The target is the replicative DNA helicase from Spongiibacteraceae.

Target sequence: MNTKIFEQVHTLATDMLAAAESENSEQFSRLYQELQSICFDNEDDESKNHPVQWETLADFTEDAEEALRHYKKALGFADEIGARDYKASICYAQAMLLADEERLDEARSAIEEAQEYSNGLSDQELLDDIAELSKALEG

Starting binder sequence: SLEESFNRPFMRGILVLLRDLGLEIDGDRASSAEQVIGDRTMAVRIDDDGSAAITVRDADGRVLFEDSVADKRRDLADLVLRAIAALEA

Folding the sequences together gives this model.
Amino acid sequence: MNTKIFEQVHTLATDMLAAAESENSEQFSRLYQELQSICFDNEDDESKNHPVQWETLADFTEDAEEALRHYKKALGFADEIGARDYKASICYAQAMLLADEERLDEARSAIEEAQEYSNGLSDQELLDDIAELSKALEG
Amino acid sequence: SLEESFNRPFMRGILVLLRDLGLEIDGDRASSAEQVIGDRTMAVRIDDDGSAAITVRDADGRVLFEDSVADKRRDLADLVLRAIAALEA
Repeated sequence: MNTKIFEQVHTLATDMLAAAESENSEQFSRLYQELQSICFDNEDDESKNHPVQWETLADFTEDAEEALRHYKKALGFADEIGARDYKASICYAQAMLLADEERLDEARSAIEEAQEYSNGLSDQELLDDIAELSKALEG
Repeated sequence: SLEESFNRPFMRGILVLLRDLGLEIDGDRASSAEQVIGDRTMAVRIDDDGSAAITVRDADGRVLFEDSVADKRRDLADLVLRAIAALEA
């Protein structure tokens, strides 16, 4: 993981959350474009890529199809580094988005993947979130 | 909460960064680690109450950075990033 890029993404995410809470859409858009540039400018350099970059971009992306593409990118990087905890959280985030979009069959598939990646993890909050969504999607 | 969901990727990312520095910490329970990095020593502690503390010392044992946070889920990433700056100073 590149420490400087991680710090930049963390700062941008924190500032974007504050901008969203204060309804400062102009500031939000500037920060989003900067985060987007970091992700795309570095996407071909494996030493500078990490799933947190693309997961964070996806979390703040308003268009559902675009957000899903960014989550897929984040999942690919999590797989390359063998980070099962990131795989579980990204699949959970995909399932939540798909459920919000009323794409329930896809949401069920995503939460099943999240459950599989979550086996053996000690992050109880994530495990509880996955279990709750899985139960809500039963049927 | 939204803030709790938001902090999870960064909490996990900072633990990976610490592991890459040789500081293996279990983010879900009390743990501690210490590592010599270059000519400096970084010590990280997480306590049962969810607080965390970091100290960075030079080769002579002088404290270059020392701080703590009450809520690791919210503040560990910022604490670690500030401590890493002290490793590079």

All the structures here are computed, and so are the effects on binding, none of which has been checked by experiment.

## Candidate 1: position 6

We begin with p.Phe6Tyr, in the binder's first helix, which is predicted to weaken binding. The phenylalanine rests against target Ala13 and Phe60, whereas the tyrosine cannot be placed reliably. A hydroxyl may be unwelcome in this nonpolar patch, but without a dependable structure that is only a guess. The starting sequence remains our working design.

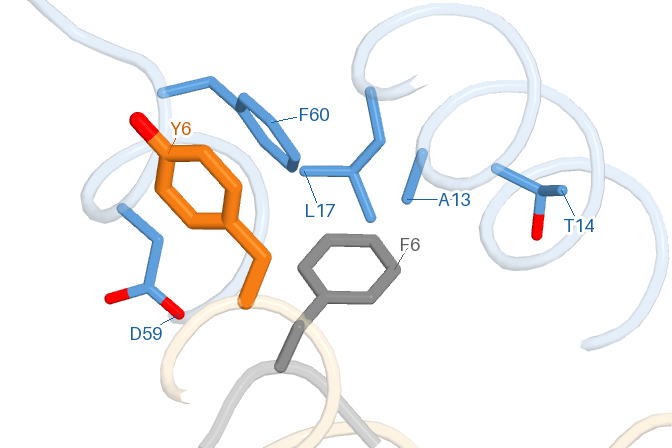
Here is p.Phe6Tyr, with the old side chain in gray, the new one in orange, and target residues including Ala13 and Phe60 in blue. These views use one predicted model apiece and draw its polar contacts as dashes; the text follows the consensus of the predictions, so the two can differ.

## Candidate 2: position 78

In the second helix, p.Asp78Leu leaves predicted binding about the same. The aspartate only grazes target His10, and the leucine only grazes target Glu7. Some contacts shift elsewhere, but neither side chain seems engaged enough to matter, and we keep the aspartate.

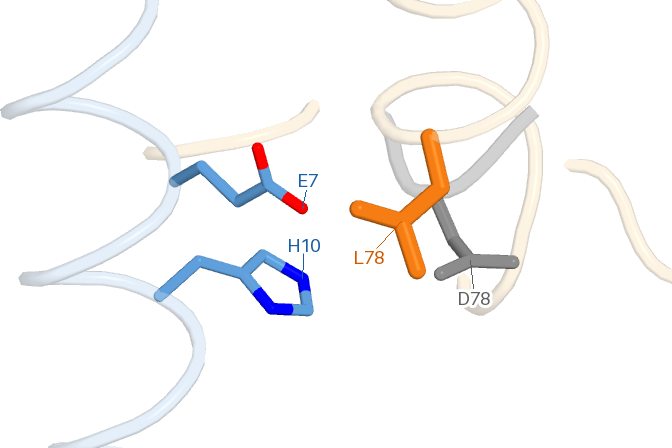
We see p.Asp78Leu beside target Glu7 and His10.

## Candidate 3: position 12

Back in the first helix, p.Arg12Trp is computed to be neutral. Both side chains lie against target Asp85 and Tyr86, but tryptophan replaces the salt bridge to target Asp123 with simple packing. Binder Gly13 loses a backbone hydrogen bond, while binder Val16 and Arg19 gain contacts. These changes may cancel out, and arginine stays.

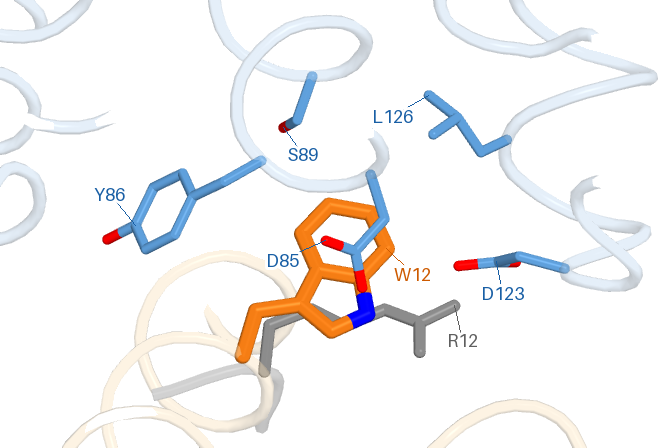
This is p.Arg12Trp among target Asp85, Tyr86 and Asp123.

## Candidate 4: position 10

With p.Phe10Leu, expected affinity hardly moves. This first-helix phenylalanine sits among target Phe6, Val9, His10, Ala13, Val52 and Thr56, and leucine reaches only Phe6 and His10 of that group. The contacts do not explain why so much packing can be spared. The working design retains phenylalanine.

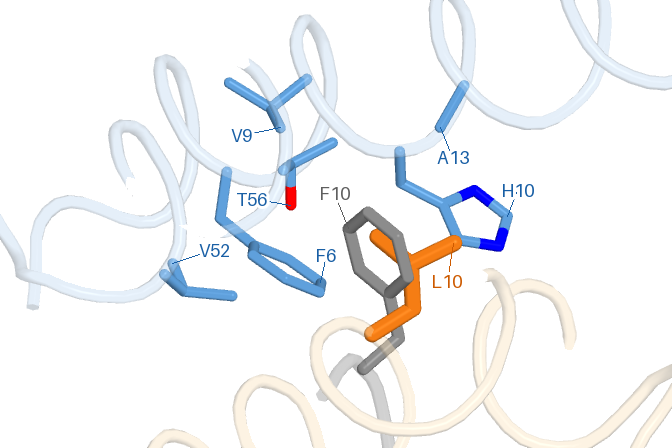
Target Phe6, Val9, His10, Ala13, Val52 and Thr56 surround p.Phe10Leu.

## Candidate 5: position 14

Next comes p.Ile14Ala, also in the first helix, and this candidate is predicted to bind far better. Isoleucine presses against target Phe6, which alanine scarcely reaches. However, binder Ala77 now meets that same ring, and binder Asp20 gains a hydrogen bond to the backbone of target Met1.

A plausible reading is that the branched side chain holds the proteins apart, so trimming it lets its neighbors settle onto the target. A residue can make a contact and still be in the way. We carry Ala14 forward.

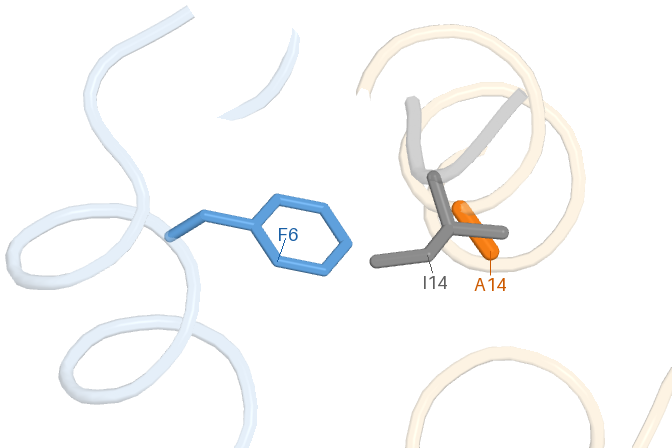
Here p.Ile14Ala appears next to target Phe6.

## Candidate 6: positions 9 and 43

The pair p.Pro9Met/p.Ala43Ser is about as likely to bind as the working design, by the model. In the first helix, methionine preserves proline's contact with target Glu55 and the backbone hydrogen bond to target Tyr86, and adds target Val52 and Thr56. Binder Phe10 loses its own contact with that threonine, so packing may simply be redistributed. Position 43, on a strand, has no lasting contact with the target either way. Neither mutation is kept.

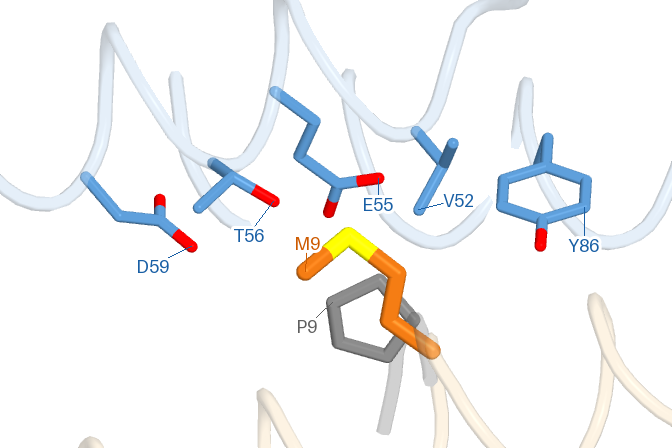
This view shows p.Pro9Met with target Val52, Glu55, Thr56 and Tyr86.

## Candidate 7: position 2

At the start of the first helix, p.Leu2Tyr makes no clear difference to predicted binding. Both residues lean on target Leu17 and Phe60, suggesting that the ring offers this patch little that leucine does not already supply. Leucine stays.

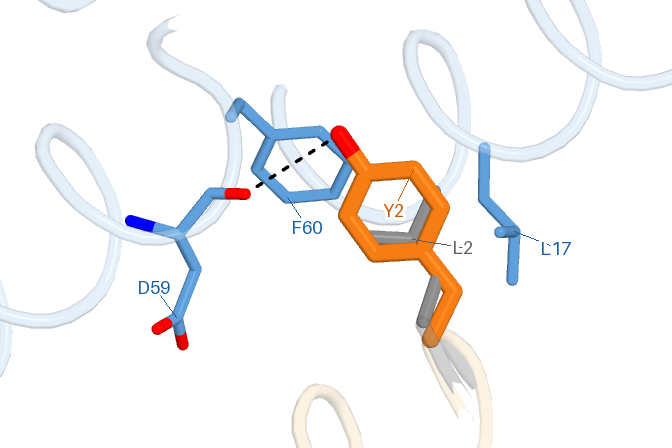
We see p.Leu2Tyr near target Leu17, Asp59 and Phe60.

## Candidate 8: position 14

The mutation p.Ala14Val is expected to reduce affinity sharply. Valine restores close contact with target Phe6, while binder Ala77 loses that ring and binder Asp20 loses its hydrogen bond to target Met1. These are the very interactions that appear when alanine replaces isoleucine. Valine and isoleucine both branch next to the backbone, which supports the inference that there is little room here. We keep alanine.

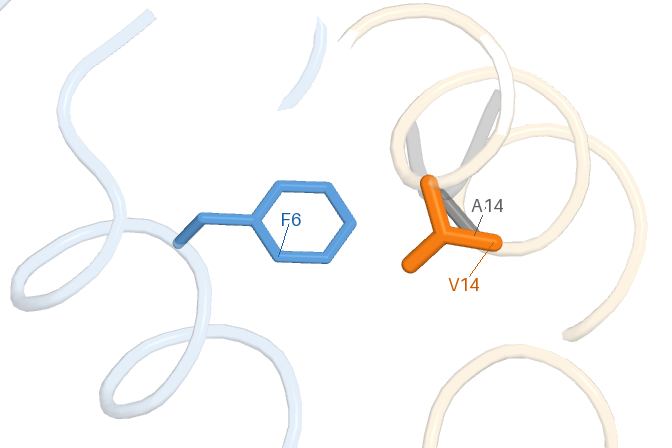
Target Phe6 is drawn beside p.Ala14Val.

## Candidate 9: positions 10 and 78

Together, p.Phe10Met/p.Asp78His are computed to be strongly unfavorable. Methionine holds on to target Phe6, Val9, His10 and Thr56 but misses Ala13 and Val52, and histidine gives up the aspartate's faint contact with target His10. Binder Leu2 and Phe6 also lose some packing, although new contacts form elsewhere.

It is tempting to blame the missing ring, but leucine at position 10 is tolerated in the starting design with less contact still. We cannot separate the two mutations, and both are dropped.

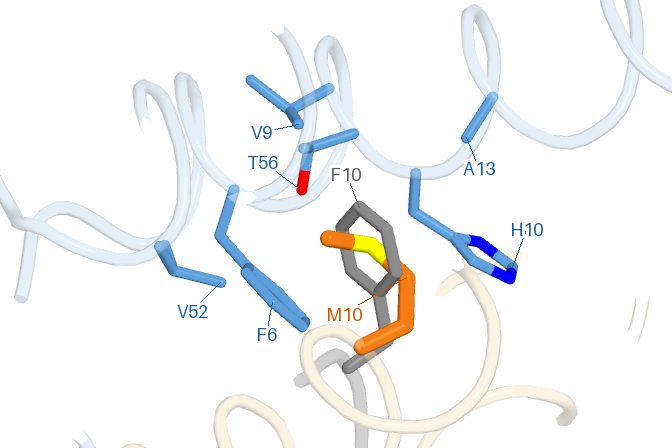
Here is p.Phe10Met among target Phe6, Val9, His10, Ala13, Val52 and Thr56.

## Candidate 10: positions 20 and 81

With one mutation in each helix, p.Asp20Tyr/p.Leu81Gln is predicted to bind far worse. Tyrosine maintains the hydrogen bond to the backbone of target Met1 and adds packing there. Glutamine, like leucine, lies against target Phe6 and Glu7, but it hydrogen-bonds to target His10 where leucine packs.

The contacts alone do not account for so large a drop. Partly burying a polar amide could be costly, though the tyrosine could also be responsible. The working design is unchanged.

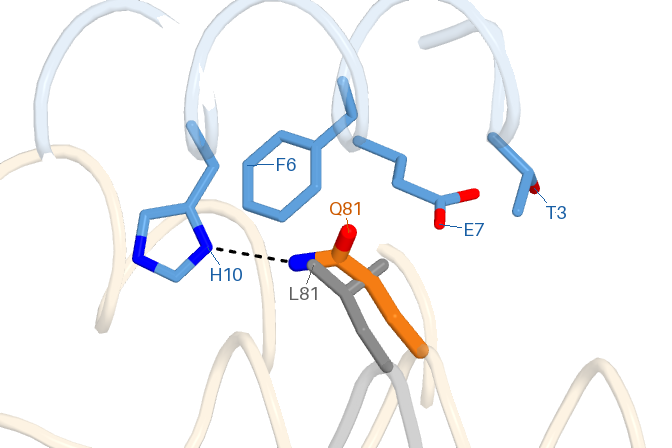
This is p.Leu81Gln with target Thr3, Phe6, Glu7 and His10.

## Candidate 11: position 16

In the first helix, p.Val16Glu is predicted to strengthen binding. Valine touches only target Met1. Glutamate keeps that contact, extends to target His50, and forms hydrogen bonds with both that histidine and target Tyr86. Binder Pro9 loses its backbone hydrogen bond to the same tyrosine.

The longer side chain, tipped with a carboxylate, seems to suit polar partners that valine cannot satisfy. Glu16 joins the working design.

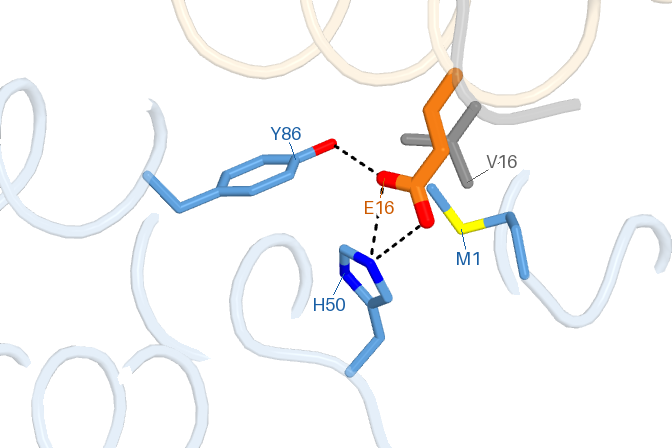
Target Met1, His50 and Tyr86 are shown around p.Val16Glu.

## Candidate 12: positions 5 and 9

The first-helix pair p.Ser5Arg/p.Pro9Leu is expected to enhance affinity. Where serine just brushes target Asp59, arginine makes salt bridges to target Glu55 and Asp59 and reaches Ala93. Leucine extends proline's packing from target Glu55 to Val52, Thr56 and Tyr86. Binder Phe6, Phe10 and Arg73 each give up some contact.

A positive charge suits this acidic patch, and leucine generally fits a helix better than proline does. Either or both could explain the gain, and we carry them forward together.

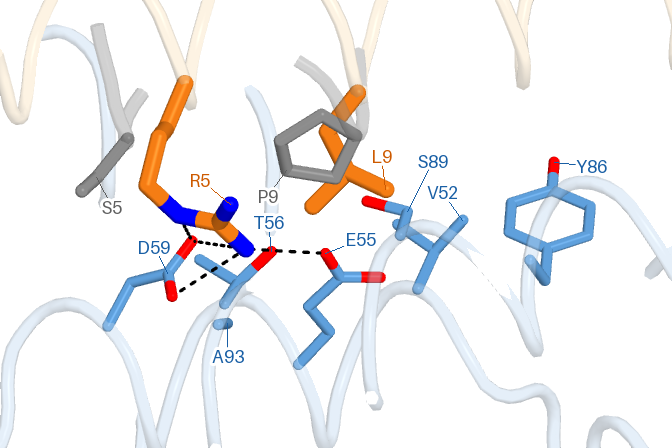
We see p.Ser5Arg/p.Pro9Leu with target residues including Val52, Glu55, Asp59 and Tyr86.

## Candidate 13: position 5

By the model, p.Arg5Trp leaves the likelihood of binding about where it is. The salt bridges to target Glu55 and Asp59 give way to hydrogen bonding, and the ring lies against target Ser89 and Tyr92. Aromatic packing may make up for the lost charge pairing. Arginine remains in place.

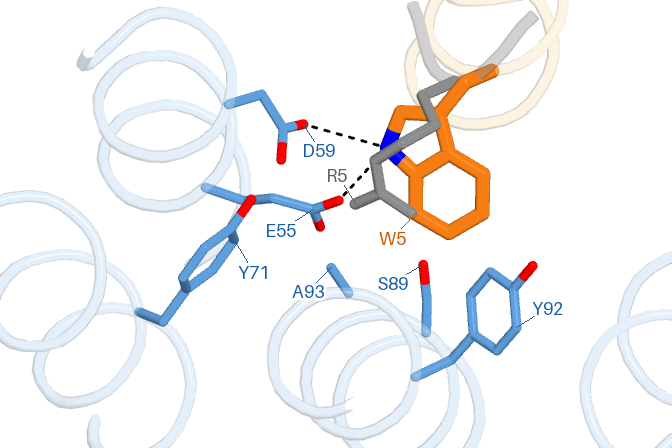
Here p.Arg5Trp appears with target Glu55, Asp59, Ser89 and Tyr92.

## Candidate 14: positions 10 and 20

The candidate carrying p.Phe10Ser/p.Asp20Phe is less likely to bind, by the model. Serine trades packing against target Phe6, Val9, His10, Val52 and Thr56 for a hydrogen bond to that histidine. At position 20, phenylalanine loses the hydrogen bond to target Met1 and finds no stable partner. An emptied hydrophobic pocket and a lost polar anchor are both plausible costs, and we take neither mutation.

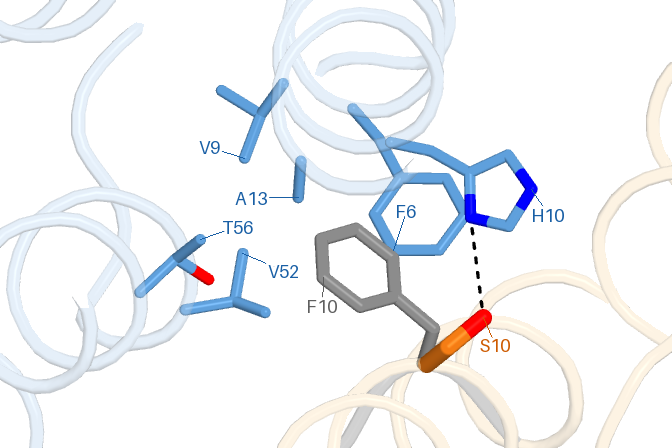
This view shows p.Phe10Ser amid target Phe6, Val9, His10, Val52 and Thr56.

## Candidate 15: position 2

The mutation p.Leu2Met is computed to have little effect. Leucine in the working design touches target Leu17, Asp59 and Phe60, while methionine retains only the first. Binder Glu3 also loses target Leu17, and binder Phe10 regains target Ala13. This end of the helix appears forgiving, and we stay with leucine.

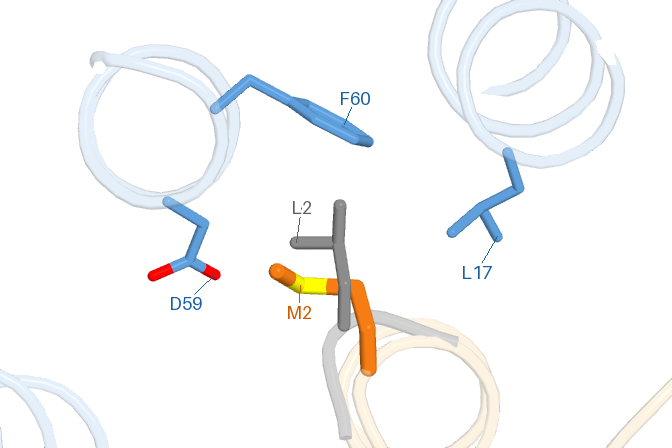
Target Leu17, Asp59 and Phe60 accompany p.Leu2Met.

## Candidate 16: position 2

With p.Leu2Ile, predicted affinity is essentially unchanged. Isoleucine meets target Leu17, Asp59 and Phe60 just as leucine does. Branching near the backbone seems easily accommodated here, in contrast to binder position 14. The mutation is not adopted.

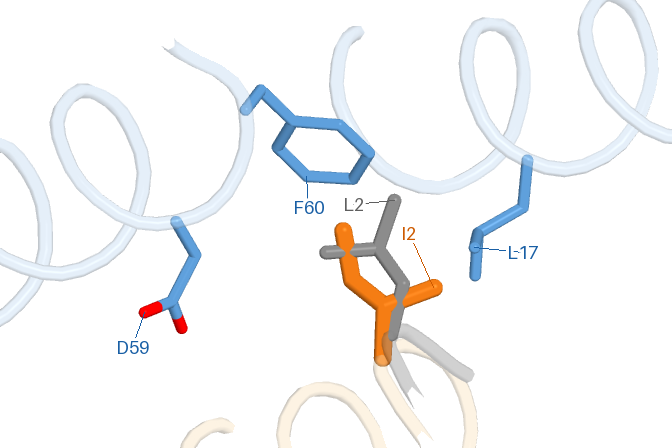
Here is p.Leu2Ile beside target Leu17, Asp59 and Phe60.

## Candidate 17: positions 3 and 6

The combination p.Glu3Val/p.Phe6Ile, both in the first helix, is predicted to bind about as well as the working design. Valine rests on target Leu17 as glutamate does. Isoleucine also keeps that leucine, but exchanges target His10, Ala13 and Thr14 for Asp59 and Phe60, while binder Arg5 loses its packing against that aspartate. One set of contacts apparently substitutes for another, and neither mutation is retained.

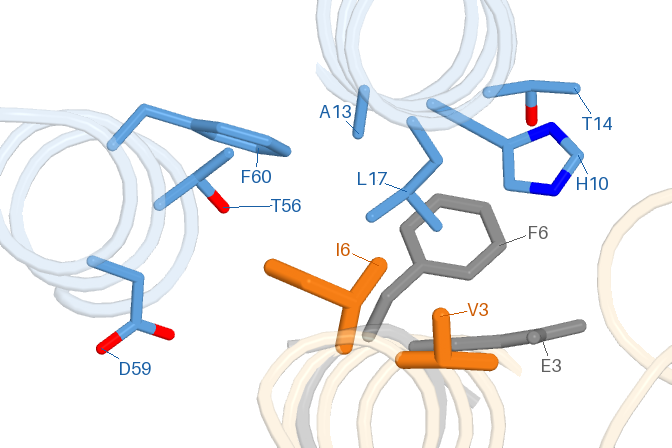
We see p.Glu3Val/p.Phe6Ile with target residues including His10, Ala13, Leu17 and Phe60.

## What the predictions favor

The best design overall carries p.Ser5Arg/p.Pro9Leu/p.Ile14Ala/p.Val16Glu. It is predicted to bind far better than the starting design, and its interface is modeled with confidence.

Final binder sequence: SLEERFNRLFMRGALELLRDLGLEIDGDRASSAEQVIGDRTMAVRIDDDGSAAITVRDADGRVLFEDSVADKRRDLADLVLRAIAALEA

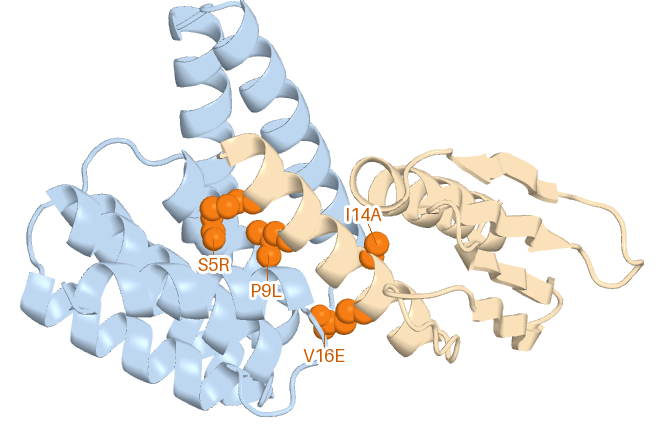
The whole complex shows the target in pale blue and the binder in pale orange, with side chains that differ from the start as orange spheres.

The predictions favor a first helix with a hydrophobic face. Binder Phe6, Leu9 and Phe10 cover the target helices around Ala13, Val52 and Thr56, while binder Leu17 and the second helix's Ala77 and Leu81 gather around target Phe6. Beside that ring, binder position 14 does best when small, and alanine there gives the largest predicted gain from a single mutation.

Around this core, the predictions favor matched polar groups. Glutamate at binder position 16 hydrogen-bonds to target His50 and Tyr86, and binder Asp20 to the backbone of target Met1. Position 5 can engage target Glu55 and Asp59 through either arginine or tryptophan. Binder Arg8, Arg12 and Arg73 pair with target Asp129, Asp123 and Glu125, respectively, although tryptophan also serves at 12. Binder position 2 accepts a range of large hydrophobic residues.

The clearest things to avoid in the binder, by the model, are valine or isoleucine at 14 and tyrosine at 6. Methionine or serine at 10, aromatic residues at 20, histidine at 78 and glutamine at 81 also call for caution, though each is seen only in a pair that is computed to be unfavorable.